Minibinder variants against the 16S rRNA processing protein RimM

The target was the 16S rRNA processing protein RimM from Lactobacillales, possibly a single domain of it.

Target sequence: MEVYEGDNLIGTIKEILQPGANDVWVVKRKGKRDLLLPYIPPVVLNVDIPNKRVDVEILEGLDDED

Starting minibinder, 84 residues: MREELEKLLNKLEKMYKEGKSDSEMKRVIEEMIKIVEKYKGEKSYRSSQLFLVEGKYFVRFPRGPITEEQVESFRTMTEIFLNN

The two are predicted to dock like this:
């Protein structure tokens, strides 16, 4: 399942964490640390299972590489 | 760190039981976020990012009244952060 922000391919879903109230998706990225995204409506905008694609909204400041 | 974060978590849970407003509880969550950001270099990337992502999105995108399940998730994430 590939994860996109607009037209930009972010990475692929590697794992799903379940801390409690909602799932958290772990996205493997090329050359970057894994990106954690909560599975909630404001973040996960569209899921296209036939095309193995997910469209997301990423808050600024949450995509830190360091 | 542990003492600070545990105090805030206990405060959050007490505020929920007392029926405090969502905005009061969110201010506590914001303080917890500041502590996690301050100490993330001493903890695993995954445990710190779990808390920060959930906390920041929760504060930014509230979806009605804070629920018991959401408060319990902050306890779970806090314990993951402190123990990793």
């Amino acid at each position: 399942m590939e994860v996109y922000e607009g037209d930009n391919l972010i990475g692929t879903i590697k794992e799903i964490l379940q801390p409690g109230a909602n799932d958290v998706w772990v996205v493997k990225r090329k050359g970057k640390r894994d990106l954690l995204l909560p599975y909630i409506p404001p973040v996960v905008l569209n899921v296209d299972i036939p095309n193995k694609r997910v469209d997301v909204e990423i808050l600024e400041g949450l995509d830190d590489e360091d | 760190m542990r003492e600070e974060l545990e105090k805030l978590l206990n405060k959050l849970e007490k505020m929920y039981k007392e029926g405090k407003s969502d905005s009061e509880m969110k201010r506590v969550i914001e303080e917890m976020i500041k502590i996690v950001e301050k100490y993330k270099g001493e903890k695993s990337y995954r445990s710190s990012q779990l808390f920060l992502v959930e906390g920041k999105y929760f504060v930014r995108f509230p979806r009605g009244p804070i629920t018991e399940e959401q408060v319990e998730s902050f306890r779970t994430m806090t314990e993951i952060f402190l123990n990793n």

All structures and effects described here were predicted by computation and assessed at the binding interface, not measured.

1. What F61Y produced, with the starting design as the template, was about the same predicted binding. On the binder's third helix, both phenylalanine and tyrosine rested against target P42 and L59, and the added hydroxyl found no partner. A salt bridge between binder K40 and target D64 disappeared at no evident cost. The template was unchanged.

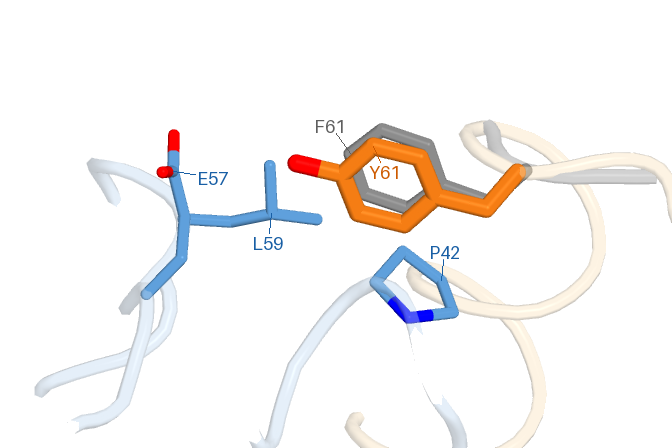
F61Y beside target P42, E57 and L59, with the old side chain in gray, the new one in orange and the target's residues in blue. These views use one predicted model apiece and draw its polar contacts as dashes; the text follows the consensus of the predictions, so the two can differ.

2. The K56F variant's predicted affinity stayed roughly level with the template's. Binder K56, also on helix 3, lay against target L62, and the phenyl ring did the same. Lysine's long aliphatic stem may already have supplied what that leucine could use. The mutation was not kept.

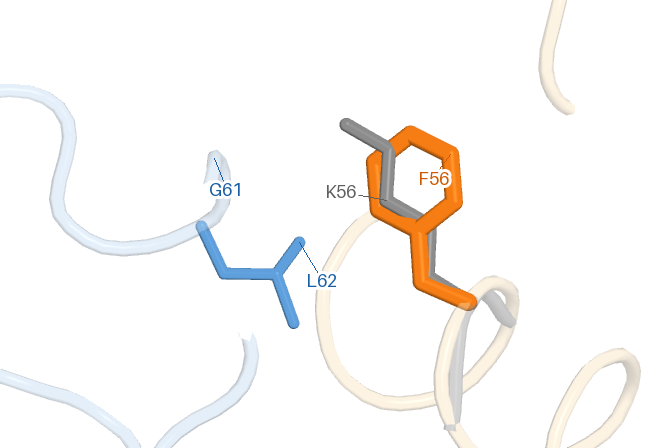
K56F with target G61 and L62.

3. M32I+Y45K+S48A+E54H, when placed in the template, shifted predicted binding sharply for the worse, and the complex could not be modelled reliably. Binder M32 and S48 had made no steady contact. Y45, however, had leaned on target R33 and hydrogen-bonded to the backbone of D34, while binder E54 had hydrogen-bonded to target N22 and touched V24. A lysine beside R33 could be repelled, but no single mutation could be blamed. All were discarded.

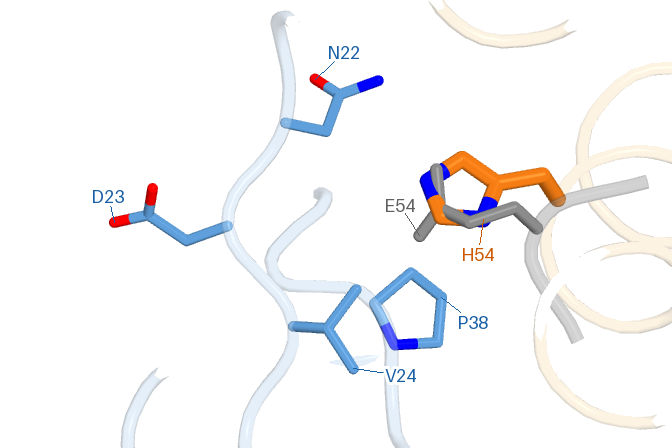
E54H with target N22, D23, V24 and P38.

4. The Y45D+Q49V variant was built from the same template and was predicted to be a far weaker binder, with no dependable placement on the target. Aspartate removed the ring that had lain along target R33 and may have put a negative charge near D34. Binder Q49 had only grazed target L36 and L62, but a β-branched valine suits a helix less well. Either mutation could have been responsible, and neither was kept.

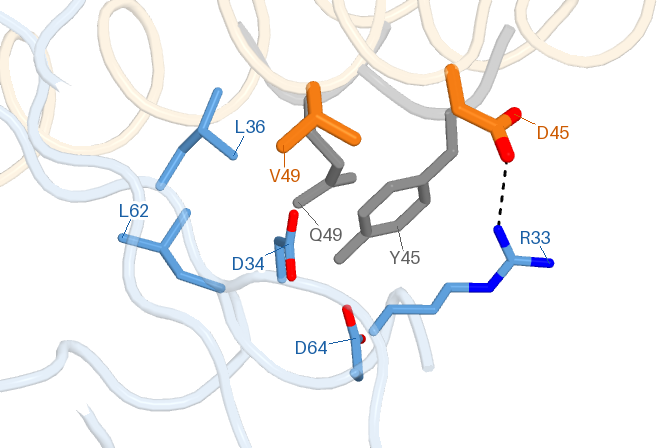
Y45D+Q49V with target R33, D34, L36, L62 and D64.

5. E69P produced essentially unaltered binding in the prediction. This position on binder helix 4 only brushed target A21, whether it held glutamate or proline, which probably explained the tolerance. The salt bridge from binder K40 to target D64 again vanished without a penalty. The template stayed as it was.

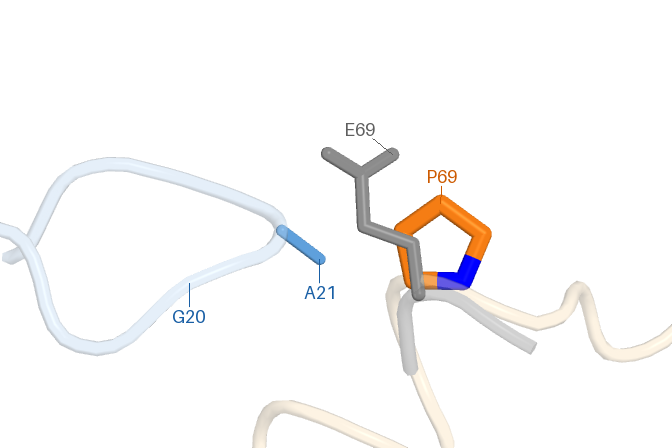
E69P with target G20 and A21.

6. The R46E+E54Q variant's predicted affinity rose above the template's. Binder Q54 kept the hydrogen bond to target N22 and the contact with V24, now without a charge. At binder position 46, a salt bridge to target E15 gave way to like charges close together, although contact with L17 survived. Binder Q49 also settled against target L36. Shedding a charge beside the nonpolar V24 may have helped, but the mutations were not separated, and the lost salt bridge made the gain hard to explain. This variant became the template.

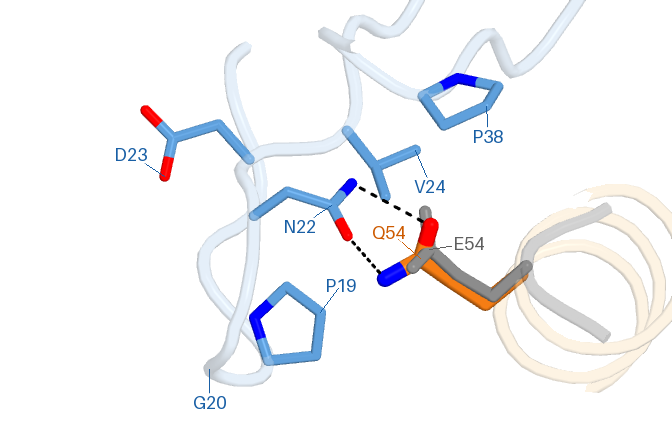
E54Q with target P19, G20, N22, D23, V24 and P38.

7. R60K+R63F, placed in the new template, left predicted binding about where it was. Binder K60 touched target L59 just as the arginine had. In the loop after helix 3, F63 kept the contact with target I40 and reached P42 as well, while binder Y45 lost touch with target D64. The extra nonpolar contact brought no net benefit, and the pair was not adopted.

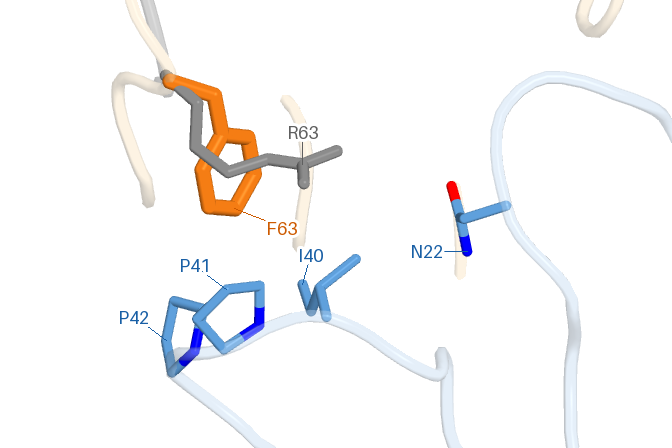
R63F with target N22, I40, P41 and P42.

8. The F61Y variant was built again, this time from the template carrying E46 and Q54, and was modelled as neither stronger nor weaker. The tyrosine stayed against target P42 but left L59, and its hydroxyl still made no hydrogen bond. The template kept its phenylalanine.

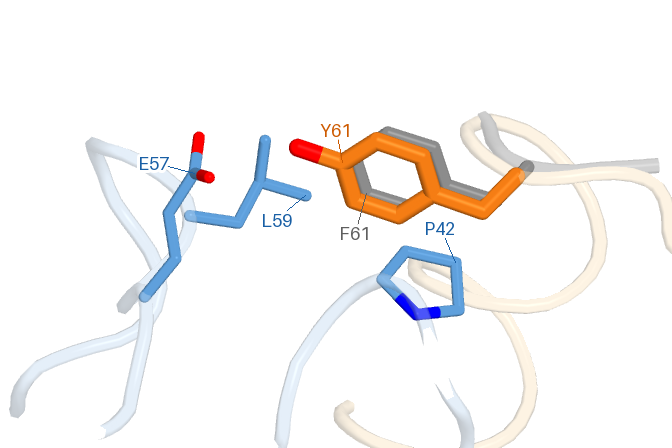
F61Y with target P42, E57 and L59.

9. What K40Y produced was weaker predicted binding. In this template the lysine, on binder helix 2, made only glancing contact with target D64, and the tyrosine merely skimmed R33 and D64. Elsewhere, binder R63 came away from target I40. A flexible cation may suit the acidic end of the target chain better than a bulky ring, though such faint contacts explained little. K40 was retained.

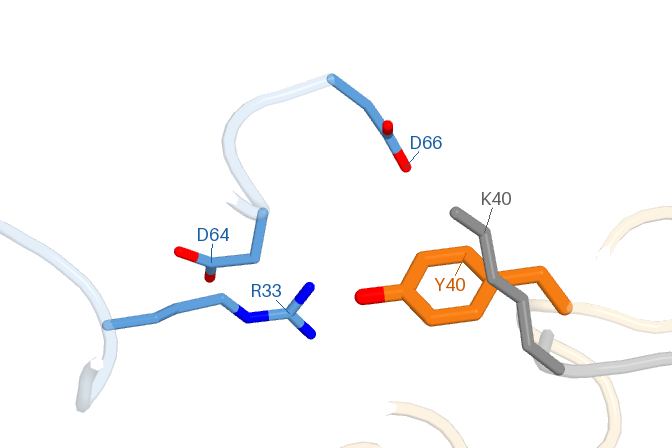
K40Y with target R33, D64 and D66.

10. The Q49L variant's predicted affinity sank far below the template's. On binder helix 3, glutamine had touched both target L36 and D64, whereas leucine reached only L36. Binder Y45 also lost its hydrogen bond to the backbone of target D34 and its contact with D64. New contacts from binder L50 to target L36 and from binder R63 to target P41 did not compensate. A polar amide probably fitted this boundary between nonpolar and acidic surface better, and may have helped to seat Y45. The mutation was rejected.

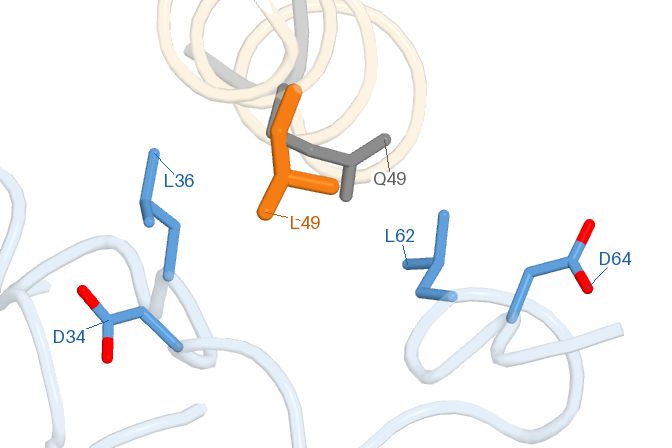
Q49L with target D34, L36, L62 and D64.

11. D22P+E46R+S73D+T76I, introduced into the template, shifted predicted binding unfavorably. Binder position 22 stayed clear of the target. R46 regained the salt bridge to target E15 but gave up L17, and binder D73 added a hydrogen bond to the backbone of target A21. Meanwhile, target P19 lost binder M77 and was only brushed by I76. Binder Q49 also left target L36, and binder Y57 left target I40. The lost packing may have outweighed the polar gains, though no mutation was isolated. None was carried forward.

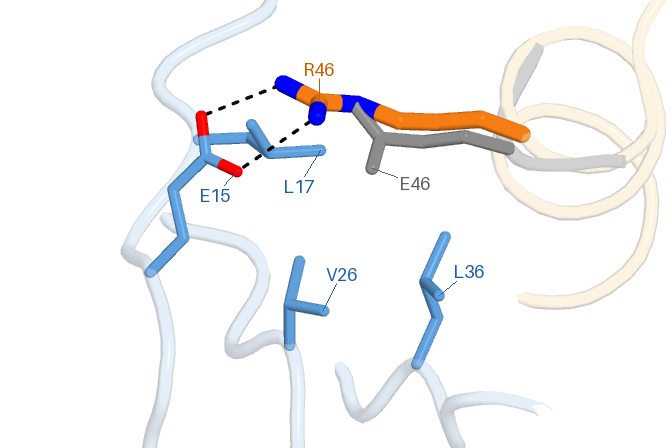
E46R with target E15, L17, V26 and L36.

12. The E46D+K56Y+Y57W+E69V variant was a weaker binder than the template in the prediction. The shorter D46 lost target L17 and sat near the like charge of D34. Binder Y57 had covered target P38, I40, V43, L59 and L62 and hydrogen-bonded to the backbone of L59. Tryptophan added P42 but lost L62 and that bond. Binder Y56 extended to target L59 as binder F61 withdrew from it, and V69 met target A21. The larger rings may have competed for the same patch, but their effect could not be separated from the rest. The set was dropped.

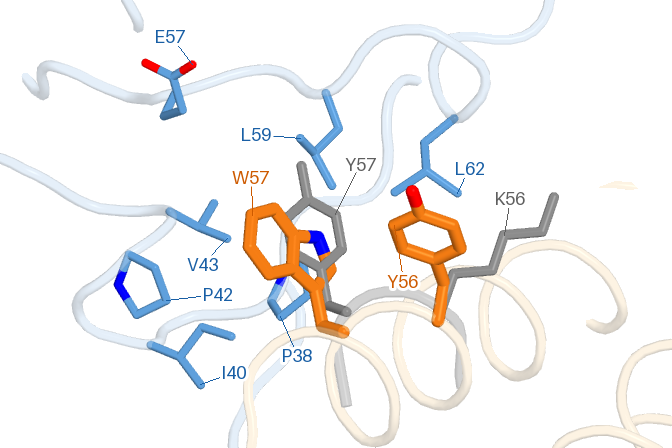
Y57W+K56Y with target P38, I40, P42, V43, E57, L59 and L62.

13. F61Y+P62F+E72N+I80M produced tighter predicted binding. Binder Y61 now left target P42, lay against L59 and L62, and hydrogen-bonded to the backbone of E60. Binder positions 62, 72 and 80 made no steady contact before or after. Binder L50 gained target L17, while binder Y57 lost target P38, V43 and its hydrogen bond to the L59 backbone. F61Y alone had twice been neutral, so its companions probably mattered, perhaps because replacing the adjacent loop proline let the tyrosine reorient. The whole set passed into the template.

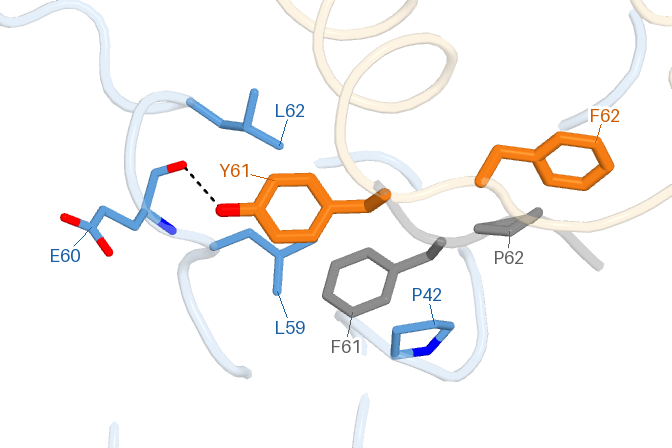
F61Y+P62F with target P42, L59, E60 and L62.

14. The E46A variant's predicted affinity stayed about level with that of the updated template. Alanine removed the like charge near target E15 but also the contact with L17, and it only grazed L36. The effects may have cancelled, or both may have been small. Either way, glutamate appeared dispensable, which suggested that its own contacts had not driven the gain in variant 6. The template kept E46.

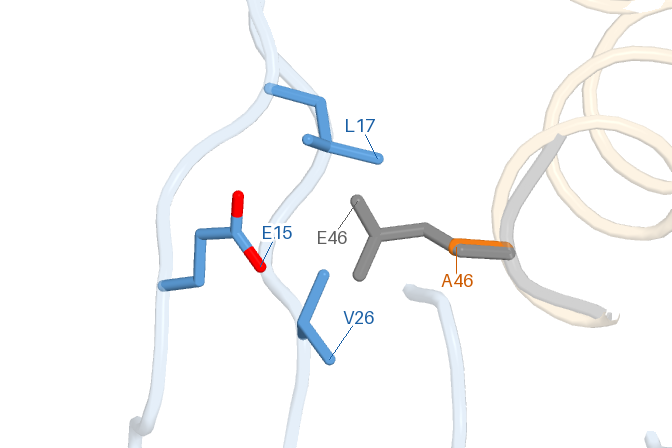
E46A with target E15, L17 and V26.

15. L50R+V53L+K56R+Y57H, placed in the template, worsened predicted binding greatly and left no trustworthy model of the complex. These mutations ran along the contact face of helix 3. Binder L50 had covered target L17, P19 and V24, while V53 had met P38, K56 had met L62, and Y57 had met I40 and L59. A charge in place of L50, extra bulk at 53 or a smaller, more polar ring at 57 could each have disrupted this nonpolar surface. The variant was discarded.

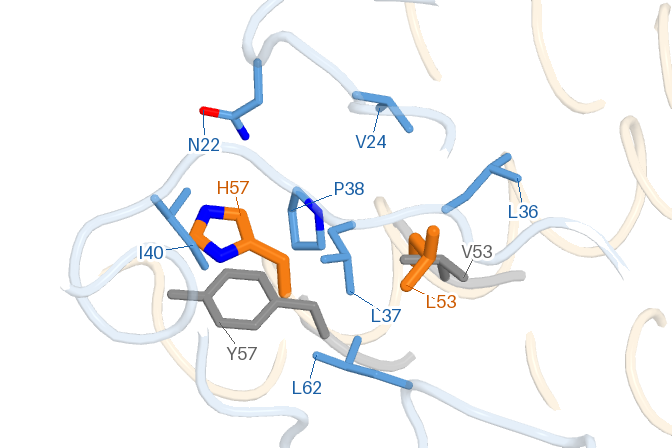
V53L+Y57H with target N22, V24, L36, L37, P38, I40 and L62.

16. The Y45Q+L50H+K56F+Y61I variant, built from the same template, was predicted to be a far weaker binder and could not be positioned with confidence. It removed the tyrosines that had hydrogen-bonded to the backbones of target D34 and E60, and it put a polar ring where leucine had met target L17, P19 and V24. K56F had been neutral alone in an earlier template, so the other mutations were the likelier causes. None was kept.

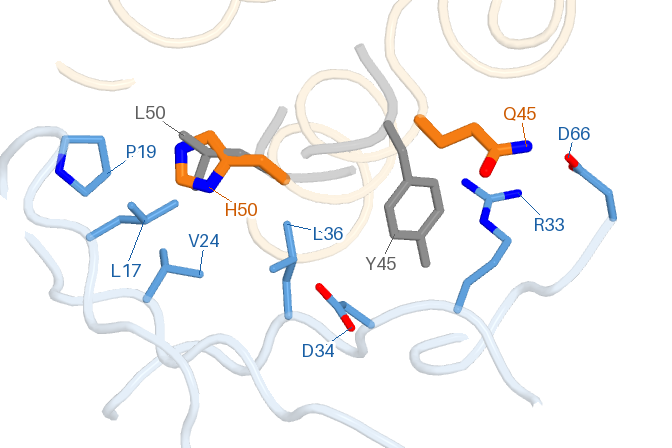
L50H+Y45Q with target L17, P19, V24, R33, D34, L36 and D66.

17. What E30D produced was tighter predicted binding. The position lay on binder helix 2, and neither glutamate nor aspartate made steady contact with the target. The contacts did not explain the result, and any effect of the shorter side chain was presumably indirect. This variant became the template.

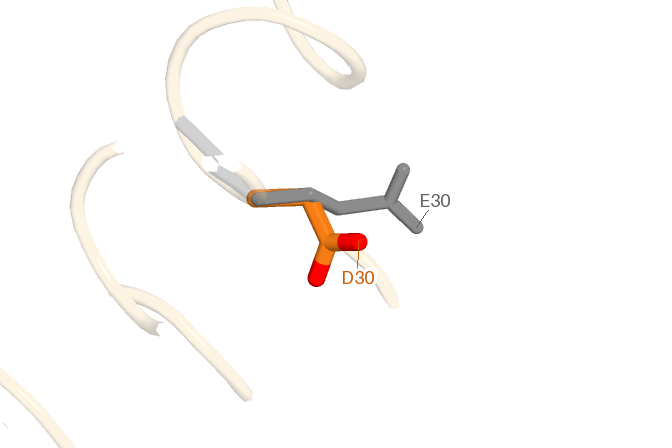
E30D, with no target residue close enough to be drawn.

18. The Y45R+Q70E variant's predicted affinity fell below the template's. Binder R45 kept the hydrogen bond to the backbone of target D34 and formed a salt bridge with D64, but it also brought a positive charge up against target R33. Binder K40 lost its own salt bridge to D64, so that pairing had merely changed hands. On helix 4, E70 only skimmed target A21, which glutamine had contacted properly, and binder Y57 left target L59. Repulsion from R33 was a plausible cause, though Q70E may have contributed. Neither was adopted.

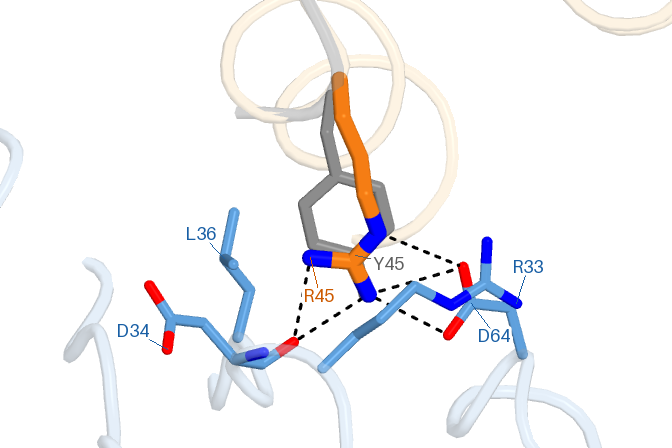
Y45R with target R33, D34, L36 and D64.

19. N10K, when placed in the template, left predicted binding essentially where it was. Neither residue at this position on binder helix 1 made steady contact with the target, so the added charge presumably had little to act on. The template kept N10.

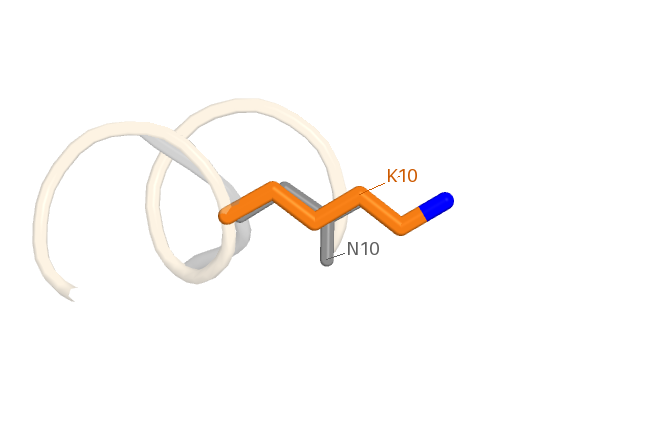
N10K, with no target residue near enough to be shown.

The best design overall was variant 17, carrying E30D+R46E+E54Q+F61Y+P62F+E72N+I80M. It was predicted to bind far better than the starting design, with a confidently modelled interface.

Final sequence: MREELEKLLNKLEKMYKEGKSDSEMKRVIDEMIKIVEKYKGEKSYESSQLFLVQGKYFVRYFRGPITEEQVNSFRTMTEMFLNN

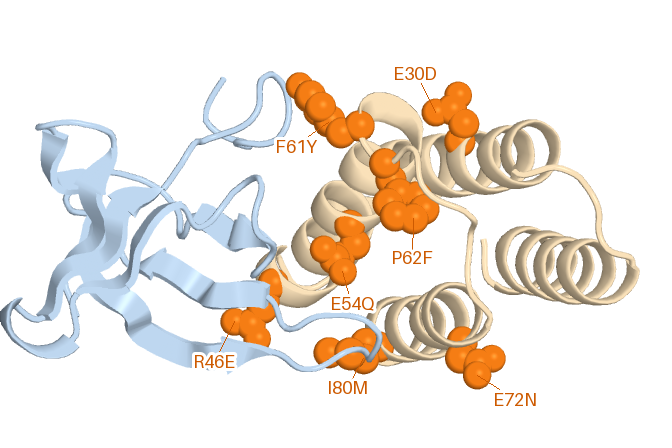
The whole final complex, with the target in pale blue, the binder in pale orange and the side chains that differ from the start as orange spheres.

The predictions favored a helix 3 that laid nonpolar side chains across the target's strands and loops: binder L50 on target L17, P19 and V24, V53 on L36 and P38, and Y57 on I40 and L59. Tyrosines flanked this stretch, with binder Y45 lying along target R33 and bonding to the D34 backbone, and binder Y61 bonding to the target E60 backbone. The latter bond appeared only when F61Y came with P62F+E72N+I80M. Neutral amides suited binder position 49, beside target L36, and position 54, beside target N22 and V24. Helix 4 added contacts from binder E69, Q70, S73, T76 and M77 to the target's P19 to A21 loop.

Every variant that replaced binder Y45, L50, V53 or Y57 was predicted to bind less well, although each carried other mutations too. The clearest single substitutions to avoid were leucine at binder position 49 and tyrosine at 40. Positions 10, 56, 60, 63 and 69 tolerated some substitutions, and position 46 accepted alanine, while the preference for aspartate at 30 remained unexplained. New salt bridges to target E15 or D64 did not rescue the variants that made them. Overall, the predictions favored preserving the nonpolar packing and the flanking tyrosines over adding charge pairs or bulk.